# Substitutions in a nanobody designed against Kremen protein 1

The target was the CUB domain of human Kremen protein 1: CGGNYSAMSSVVYSPDFPDTYATGRVCYWTIRVPGASHIHFSFPLFDIRDSADMVELLDGYTHRVLARFHGRSRPPLSFNVSLDFVILYFFSDRINQAQGFAVLYQAV

The starting nanobody, numbered sequentially along its chain, was: EVQLLESGGGEVQPGGSLRLSCAASGFPFSIHFMSWYRQAPGKQREWVSTIYLEDVTKYAESVKGRFTISRDNAKNTLYLQMSSLRAEDTAVYYCAADDNDIVATSSESESDYAYWGQGTLVTVKP

Folding the sequences together gives this model.
Amino acid sequence: CGGNYSAMSSVVYSPDFPDTYATGRVCYWTIRVPGASHIHFSFPLFDIRDSADMVELLDGYTHRVLARFHGRSRPPLSFNVSLDFVILYFFSDRINQAQGFAVLYQAV
Amino acid sequence: EVQLLESGGGEVQPGGSLRLSCAASGFPFSIHFMSWYRQAPGKQREWVSTIYLEDVTKYAESVKGRFTISRDNAKNTLYLQMSSLRAEDTAVYYCAADDNDIVATSSESESDYAYWGQGTLVTVKP
């Protein structure tokens, strides 16, 4: 699971979507749109119910964690990142599964 | 104002086919999850199918292989192609659009859908 995204906009789904995500997943997506001033993110769906499964957003250049979301710290409706290169991680533990997430990005 | 207008319902023989349409207006159709629900007489409304972004689809087990959900973003229209219809498919069919003002906690619960049409009746003769 994982992939590389370079379109001006797209949606990233959790693995196995629209089915429940499997346990023990580590997924990694790059979103790189050269020339963009920022990337807008929104989560139409975030069905992750505990704190052991999580979505992390990293600075693509420095690999610093920009945001971490899980069942006890859900994403806001939308937010901007002032970068043109971001990495999205998803980690699922061995227990507790749900439908996962959909995140829509738009580079500007 | 948001409007969802279903059409295409009617009477059909067992084994027959119908195509339902749902014309949408008043919201950015192409970035919404869209669903069909149905309600048979005396029963609770039940989920039938959802189409997500980029043509990802999901179906209730009872309709899998017989129904196809699709959308035309240029026409702001949702479709449900129904085939191999059975008596138990008799119901009022509703289209629904998700609530973009929240981060949804599911995609099959009625509570995650903000906008609903009036419904179109499908009757499969005994």

None of these binders was made or tested; every structure and binding effect is a computed prediction.

Mutant 1. Ile31Thr/Asp55Gly changed a CDR1 residue that grazed target Leu104 and a CDR2 residue with no lasting target contact. With both in place, the nanobody was predicted to bind worse. Neither new residue engaged the target, and binder Phe33 lost target Leu45 while binder Leu53 gained target Leu104, a trade that did not clearly explain the decline.

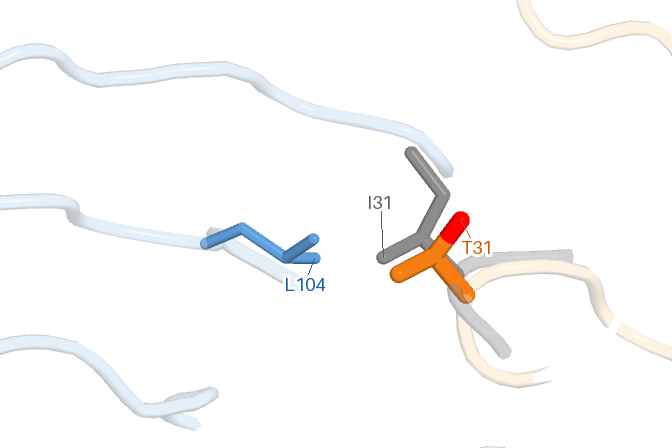
Ile31Thr near target Leu104, with the old side chain gray, the new one orange and target residues blue. Here and below, any dashes link polar atoms that lie close in one sampled model; the text follows the consensus of the predictions, so the two can differ.

Mutant 2. Tyr52Phe/Val56Ile altered two CDR2 residues resting on target Phe17 and Pro18; the tyrosine also hydrogen-bonded to target Gln99, and the valine touched target Tyr13. The pair left predicted binding weaker. Phe52 kept the ring contacts but lacked the hydroxyl for that bond, and Ile56 lost target Phe17. Either loss could have mattered.

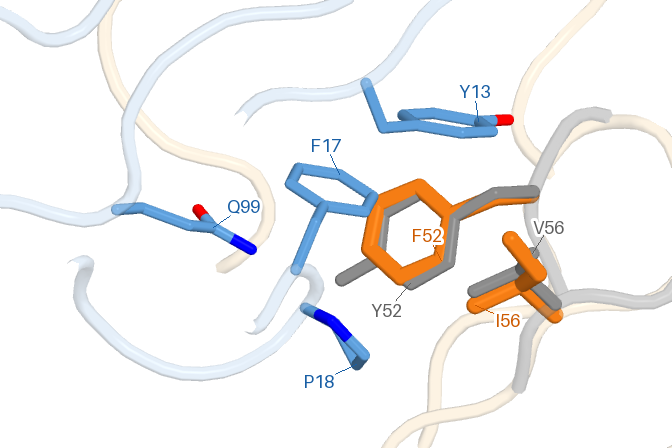
Tyr52Phe/Val56Ile with target Tyr13, Phe17, Pro18 and Gln99.

Mutant 3. Asp55Gly/Asp98Phe/Ser109Asp replaced one CDR2 and two CDR3 residues, none in steady contact with the target. Modelled binding held about level, and the starting design remained the current lead. Phe98 only brushed target Pro44, while other binder residues lost packing against target Leu45 and Phe46 and gained it against Leu104.

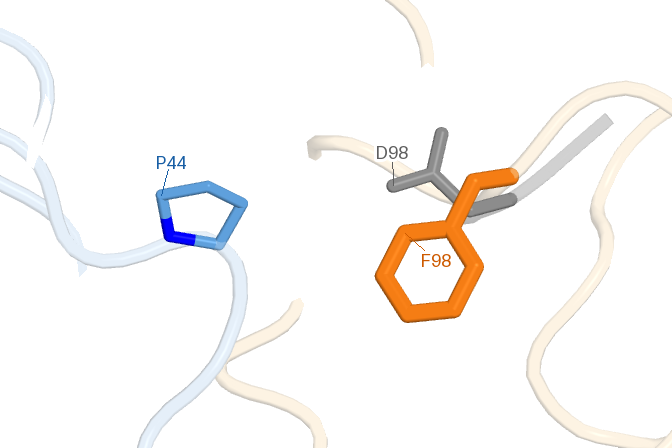
Asp98Phe near target Pro44.

Mutant 4. Ile31Thr/His32Asn/Asp101Asn touched the interface's margins: binder Ile31 grazed target Leu104, binder Asp101 grazed target Leu77, and binder His32 had no steady partner. Binding-wise, the mutant was predicted to be essentially unchanged. The same light contacts persisted, suggesting that these positions tolerated small polar side chains.

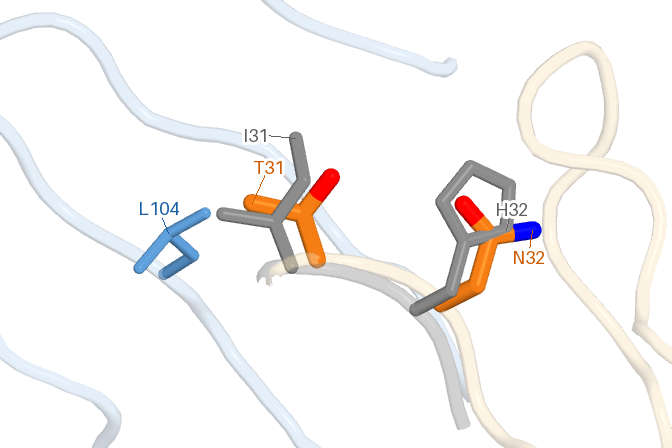
Ile31Thr/His32Asn near target Leu104.

Mutant 5. Glu54Leu/Asp98Tyr/Val103Ile spanned CDR2 and CDR3. The glutamate hydrogen-bonded to target Ser10, the aspartate was unengaged, and the valine nestled against target Phe43, Phe46 and Leu77. With these substitutions, computed binding was far worse. Ile103 reached more residues and Tyr98 bonded to the backbone of target Pro44, but the hydrogen bonds to target Ser10 and Gln99 disappeared. Extra hydrophobic contact apparently could not compensate.

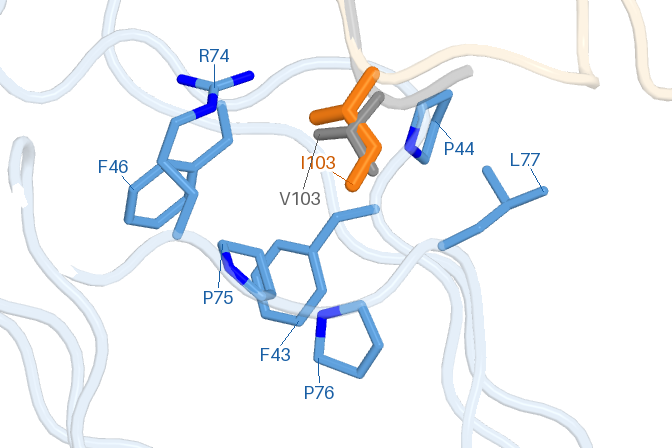
Val103Ile among target Phe43, Phe46, Pro75, Pro76 and Leu77.

Mutant 6. Thr57Leu/Ala104Phe replaced a CDR2 threonine skimming target Pro18 and a CDR3 alanine that touched target Leu45 and formed backbone-to-backbone hydrogen bonds with target Pro44 and Phe46. The pair was expected to leave binding much weaker. Those contacts all survived, so they offered no explanation, although a bulky ring may have strained the close backbone pairing.

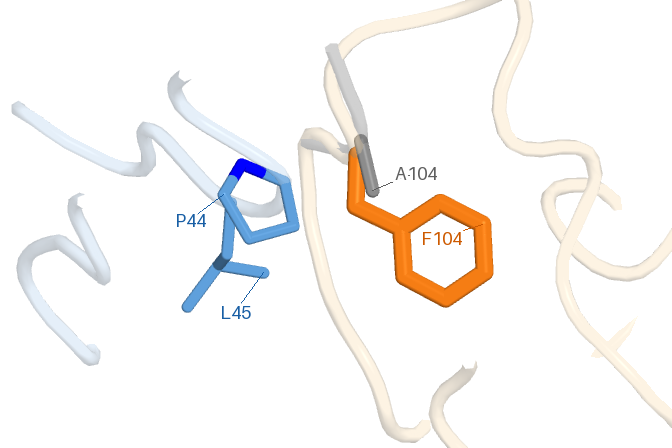
Ala104Phe beside target Pro44 and Leu45.

Mutant 7. Leu53Trp/Ala104Ile/Ser106Tyr enlarged three side chains. The CDR2 leucine lay against target Val11 and bonded through its backbone to target Tyr13; the alanine and, more faintly, the serine touched target Leu45. Predicted binding worsened sharply. The nanobody could no longer be placed reliably, perhaps because the added bulk did not fit.

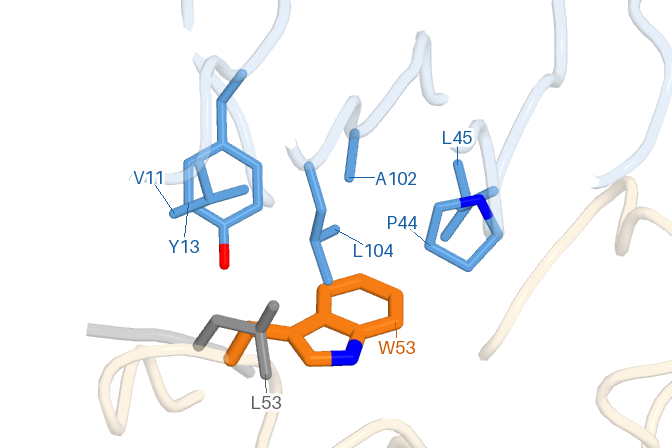
Leu53Trp with target Val11, Tyr13, Ala102 and Leu104.

Mutant 8. Leu53Phe/Lys58Leu changed CDR2 residues lying against target Val11 and Pro18, respectively. In binding terms, the modelled mutant was severely impaired. Its position on the target was too uncertain to read contacts from, leaving both the larger ring and the lost charge as possible causes.

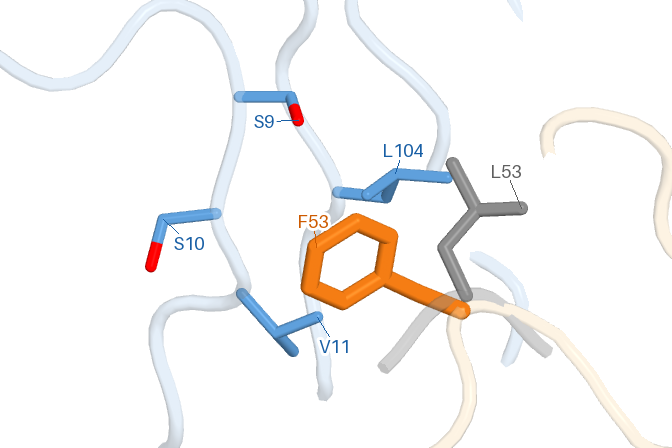
Leu53Phe near target Ser10, Val11 and Leu104, with the old binder overlaid on the new pose.

Mutant 9. Glu54Leu/Thr105Trp/Ser106Leu replaced the partner of target Ser10 and two CDR3 residues lightly touching target Leu45. With all three in place, the nanobody was predicted to bind far worse. No dependable binding geometry emerged; swapping polar groups for hydrophobic bulk may have cost both hydrogen bonding and fit.

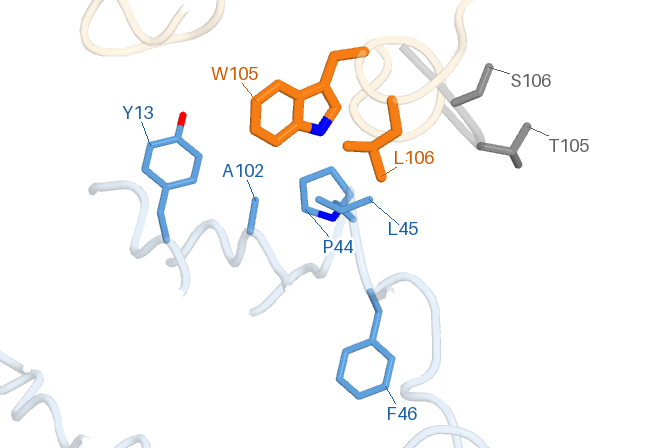
Thr105Trp/Ser106Leu near target Pro44, Leu45 and Phe46, with the old binder overlaid on the new pose.

Mutant 10. His32Asn/Asp55Gly/Asp98Phe changed one residue in each CDR, none with a steady target contact. Binding was probably slightly tighter, by the prediction, and this became the current lead. Phe98 brushed target Pro44 and Leu45, while binder Phe33 lost the latter. A ring plausibly suited that nonpolar patch better than a carboxylate, but mutant 3 had carried it without benefit, so no single substitution earned the credit.

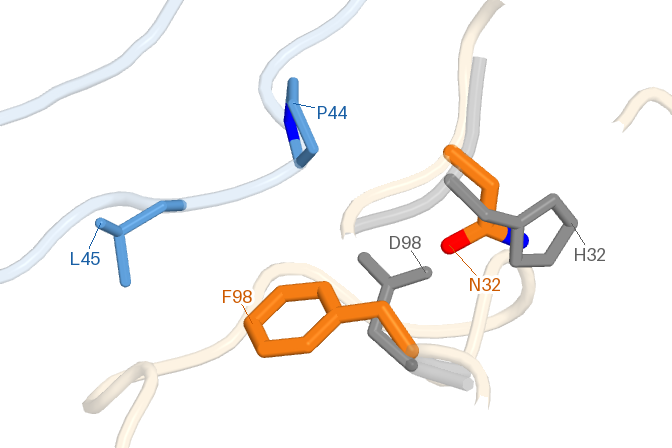
His32Asn/Asp98Phe near target Pro44 and Leu45.

Mutant 11. Glu54Gly/Asn100Arg/Thr105Ser removed the side chain contacting target Ser10 and Val11, and altered CDR3 residues grazing target Leu77 and the loop around target Phe46. Computed binding worsened. Ser105 gained a hydrogen bond to target Arg74, but Gly54 held nothing and binder Val56 lost target Tyr13. As in mutants 5 and 9, losing the glutamate was a likely contributor.

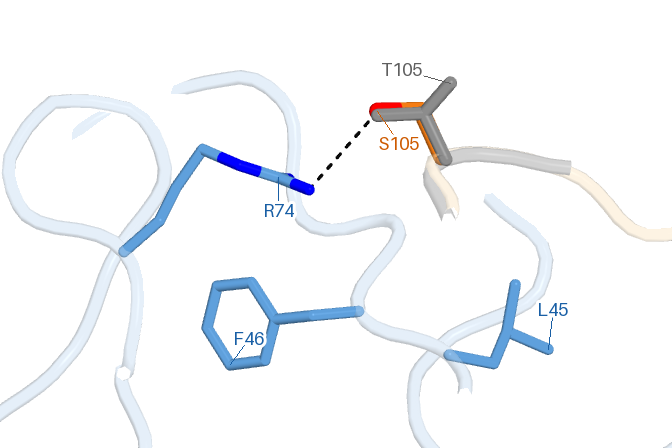
Thr105Ser with target Leu45, Phe46 and Arg74.

Mutant 12. Asp101Tyr/Ile102Met changed CDR3 neighbours that both skimmed target Leu77, the isoleucine also reaching target Phe43 and Pro44. Binding-wise, the mutant was predicted to be impaired. The new side chains made only faint contact, and binder Val103 lost its packing against target Leu77, suggesting a less well seated loop.

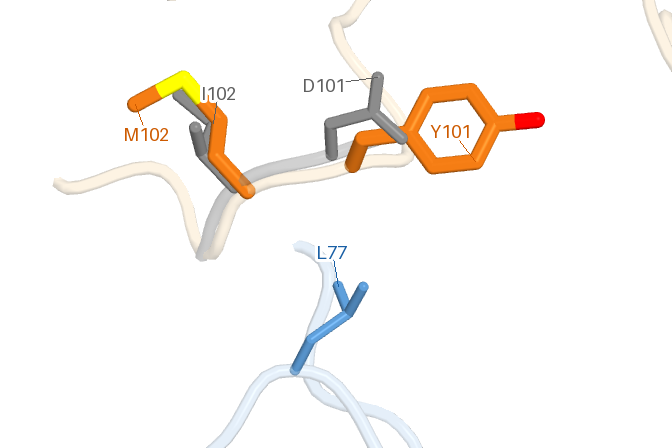
Asp101Tyr/Ile102Met near target Leu77.

Mutant 13. Ile102Arg/Thr105Asn replaced that same isoleucine and a threonine loosely touching target Leu45, Phe46, Asp47 and Arg74. With this pair, the nanobody was predicted to bind better, and it became the current lead. Asn105 hydrogen-bonded to target Arg74, while Arg102 grazed target Pro44 and Leu77. The new bond may have helped, as may a charged side chain at a position with little packing.

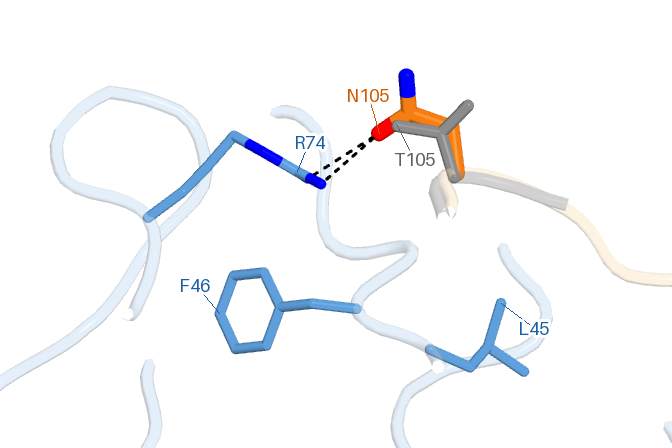
Thr105Asn with target Leu45, Phe46 and Arg74.

Mutant 14. Arg102Tyr/Asn105Thr exchanged the arginine near target Pro44 and Leu77 and the asparagine bonded to target Arg74. This left modelled binding about as tight, and the current lead stayed. Tyr102 kept the light contacts and Thr105 gave up the hydrogen bond, which therefore seemed dispensable.

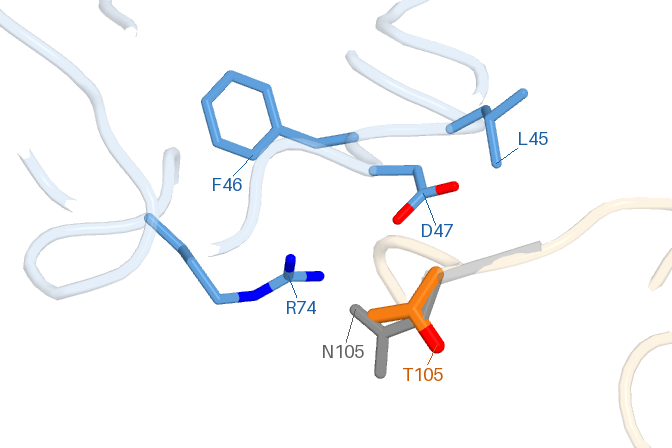
Asn105Thr with target Leu45, Phe46, Asp47 and Arg74.

Mutant 15. Ile31Thr/Arg102Ile/Asn105Thr undid mutant 13, including its partner for target Arg74, and shortened a CDR1 residue now resting against target Leu104. Predicted binding held roughly steady, and the substitutions were not kept. The hydrogen bond vanished and packing against target Leu104 loosened, suggesting neither was decisive.

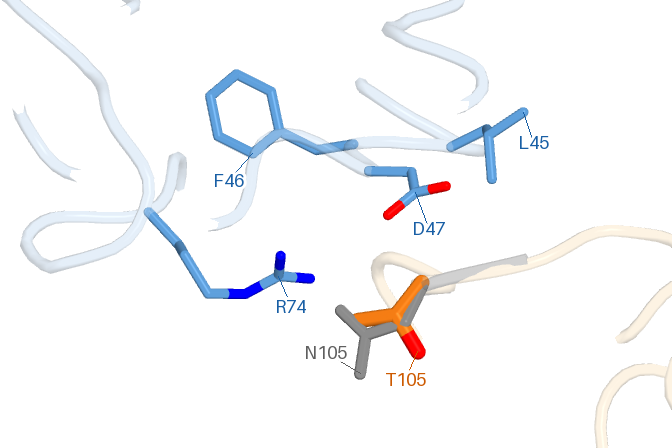
Asn105Thr beside target Leu45, Phe46, Asp47 and Arg74.

Mutant 16. Asp101Asn/Arg102Ile/Asn105Thr made the same two reversions and neutralized the aspartate grazing target Leu77. For computed binding, this mutant was impaired. Asn101 kept that faint contact and the bond to target Arg74 was lost. Mutants 14 and 15 had tolerated that loss, so the contacts left the decline unexplained.

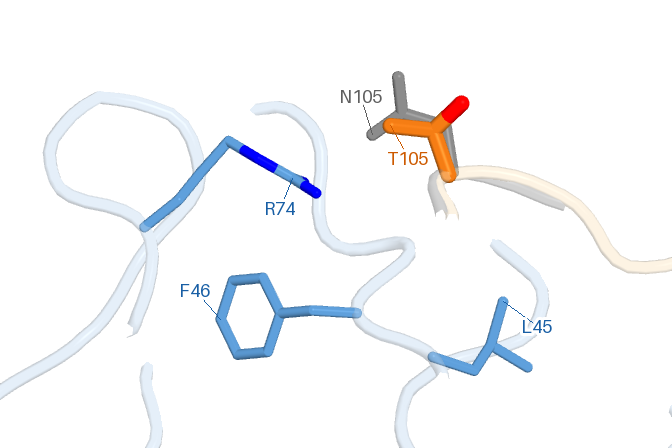
Asn105Thr near target Leu45, Phe46 and Arg74.

Mutant 17. Lys58Met/Arg102Ala removed two positive charges, one from a residue lying against target Pro18, the other from one skimming target Pro44 and Leu77. With both gone, the nanobody was expected to bind far worse. Its placement became unreliable. Since the arginine had been replaced before without such a collapse, and mutant 8 also lacked the lysine, binder Lys58 was the likelier loss.

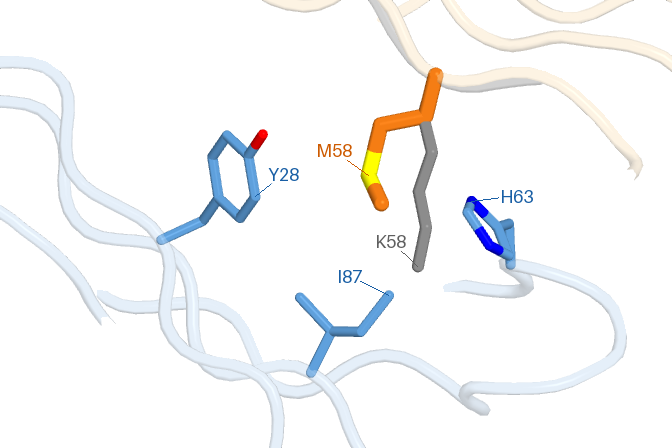
Lys58Met near target Tyr28, His63 and Ile87, with the old binder overlaid on the new pose.

Mutant 18. Asp101Asn/Asn105Thr/Asp112Ser changed three CDR3 residues: the first grazed target Leu77, the second bonded to target Arg74, and the third had no steady partner. They left predicted binding slightly tighter, giving a new current lead. Thr105 made only light contacts, but binder Phe98 settled against target Pro44. That packing or the reduced negative charge may have helped.

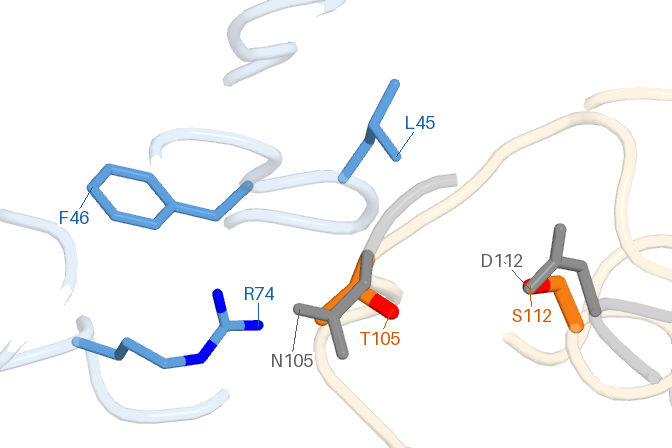
Asn105Thr/Asp112Ser with target Leu45, Phe46 and Arg74.

Mutant 19. Leu53Phe/Thr57Ile enlarged CDR2 residues, the leucine resting against target Val11 and Leu104 and the threonine skimming target Pro18. Modelled binding worsened. Local contacts persisted, but binder Phe33 and Phe98 lost target Pro44, and binder Val103 lost its backbone bond to target Arg74. Extra bulk in CDR2 may have shifted the other loops.

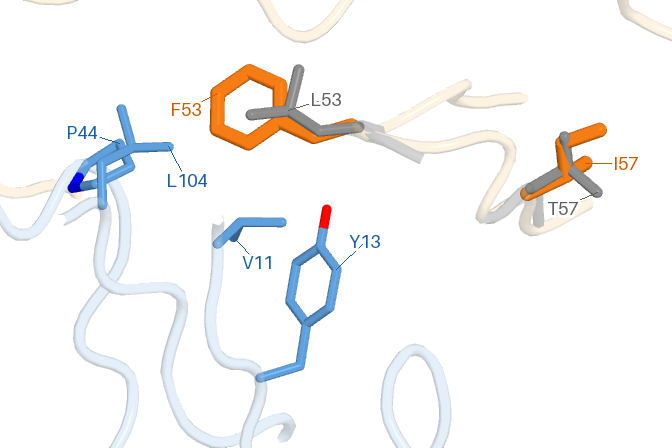
Leu53Phe/Thr57Ile with target Val11, Tyr13, Pro44 and Leu104.

The best design was mutant 18, predicted to bind far better than the start, with a confidently modelled interface. It carried His32Asn/Asp55Gly/Asp98Phe/Asp101Asn/Ile102Arg/Asp112Ser: EVQLLESGGGEVQPGGSLRLSCAASGFPFSINFMSWYRQAPGKQREWVSTIYLEGVTKYAESVKGRFTISRDNAKNTLYLQMSSLRAEDTAVYYCAAFDNNRVATSSESESSYAYWGQGTLVTVKP

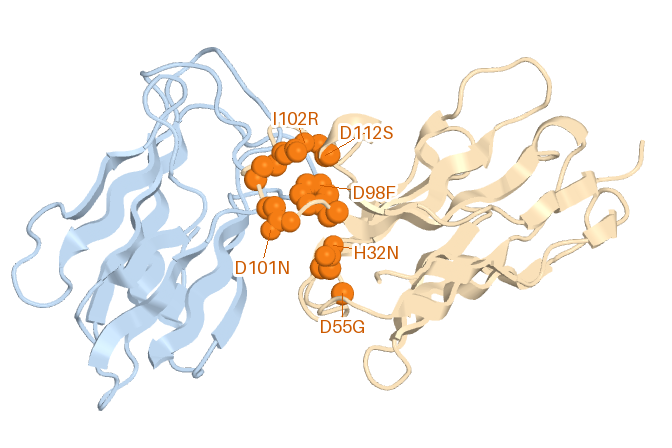
The final complex, with the target pale blue, the binder pale orange and side chains differing from the start as orange spheres.

For this target, the predictions favored preserving the core contacts and adjusting their surroundings. In the binder's CDR2, that meant a hydroxyl-bearing ring at 52 for target Phe17, Pro18 and Gln99, leucine at 53 for target Val11, glutamate at 54 for target Ser10, and valine at 56 and lysine at 58 against target Pro18. In CDR3, it meant a compact valine at 103 against target Phe43, Phe46 and Leu77, a small alanine at 104 for backbone pairing, and serine at 107 for target Gln99. Binder Phe33 and Phe98 covered target Pro44.

The favored combinations changed peripheral residues and made the nanobody less negative. The predictions disfavored combinations that enlarged binder positions 53, 103 or 104, or stripped the polar groups from 52, 54 or 58, although none of those substitutions was tried alone.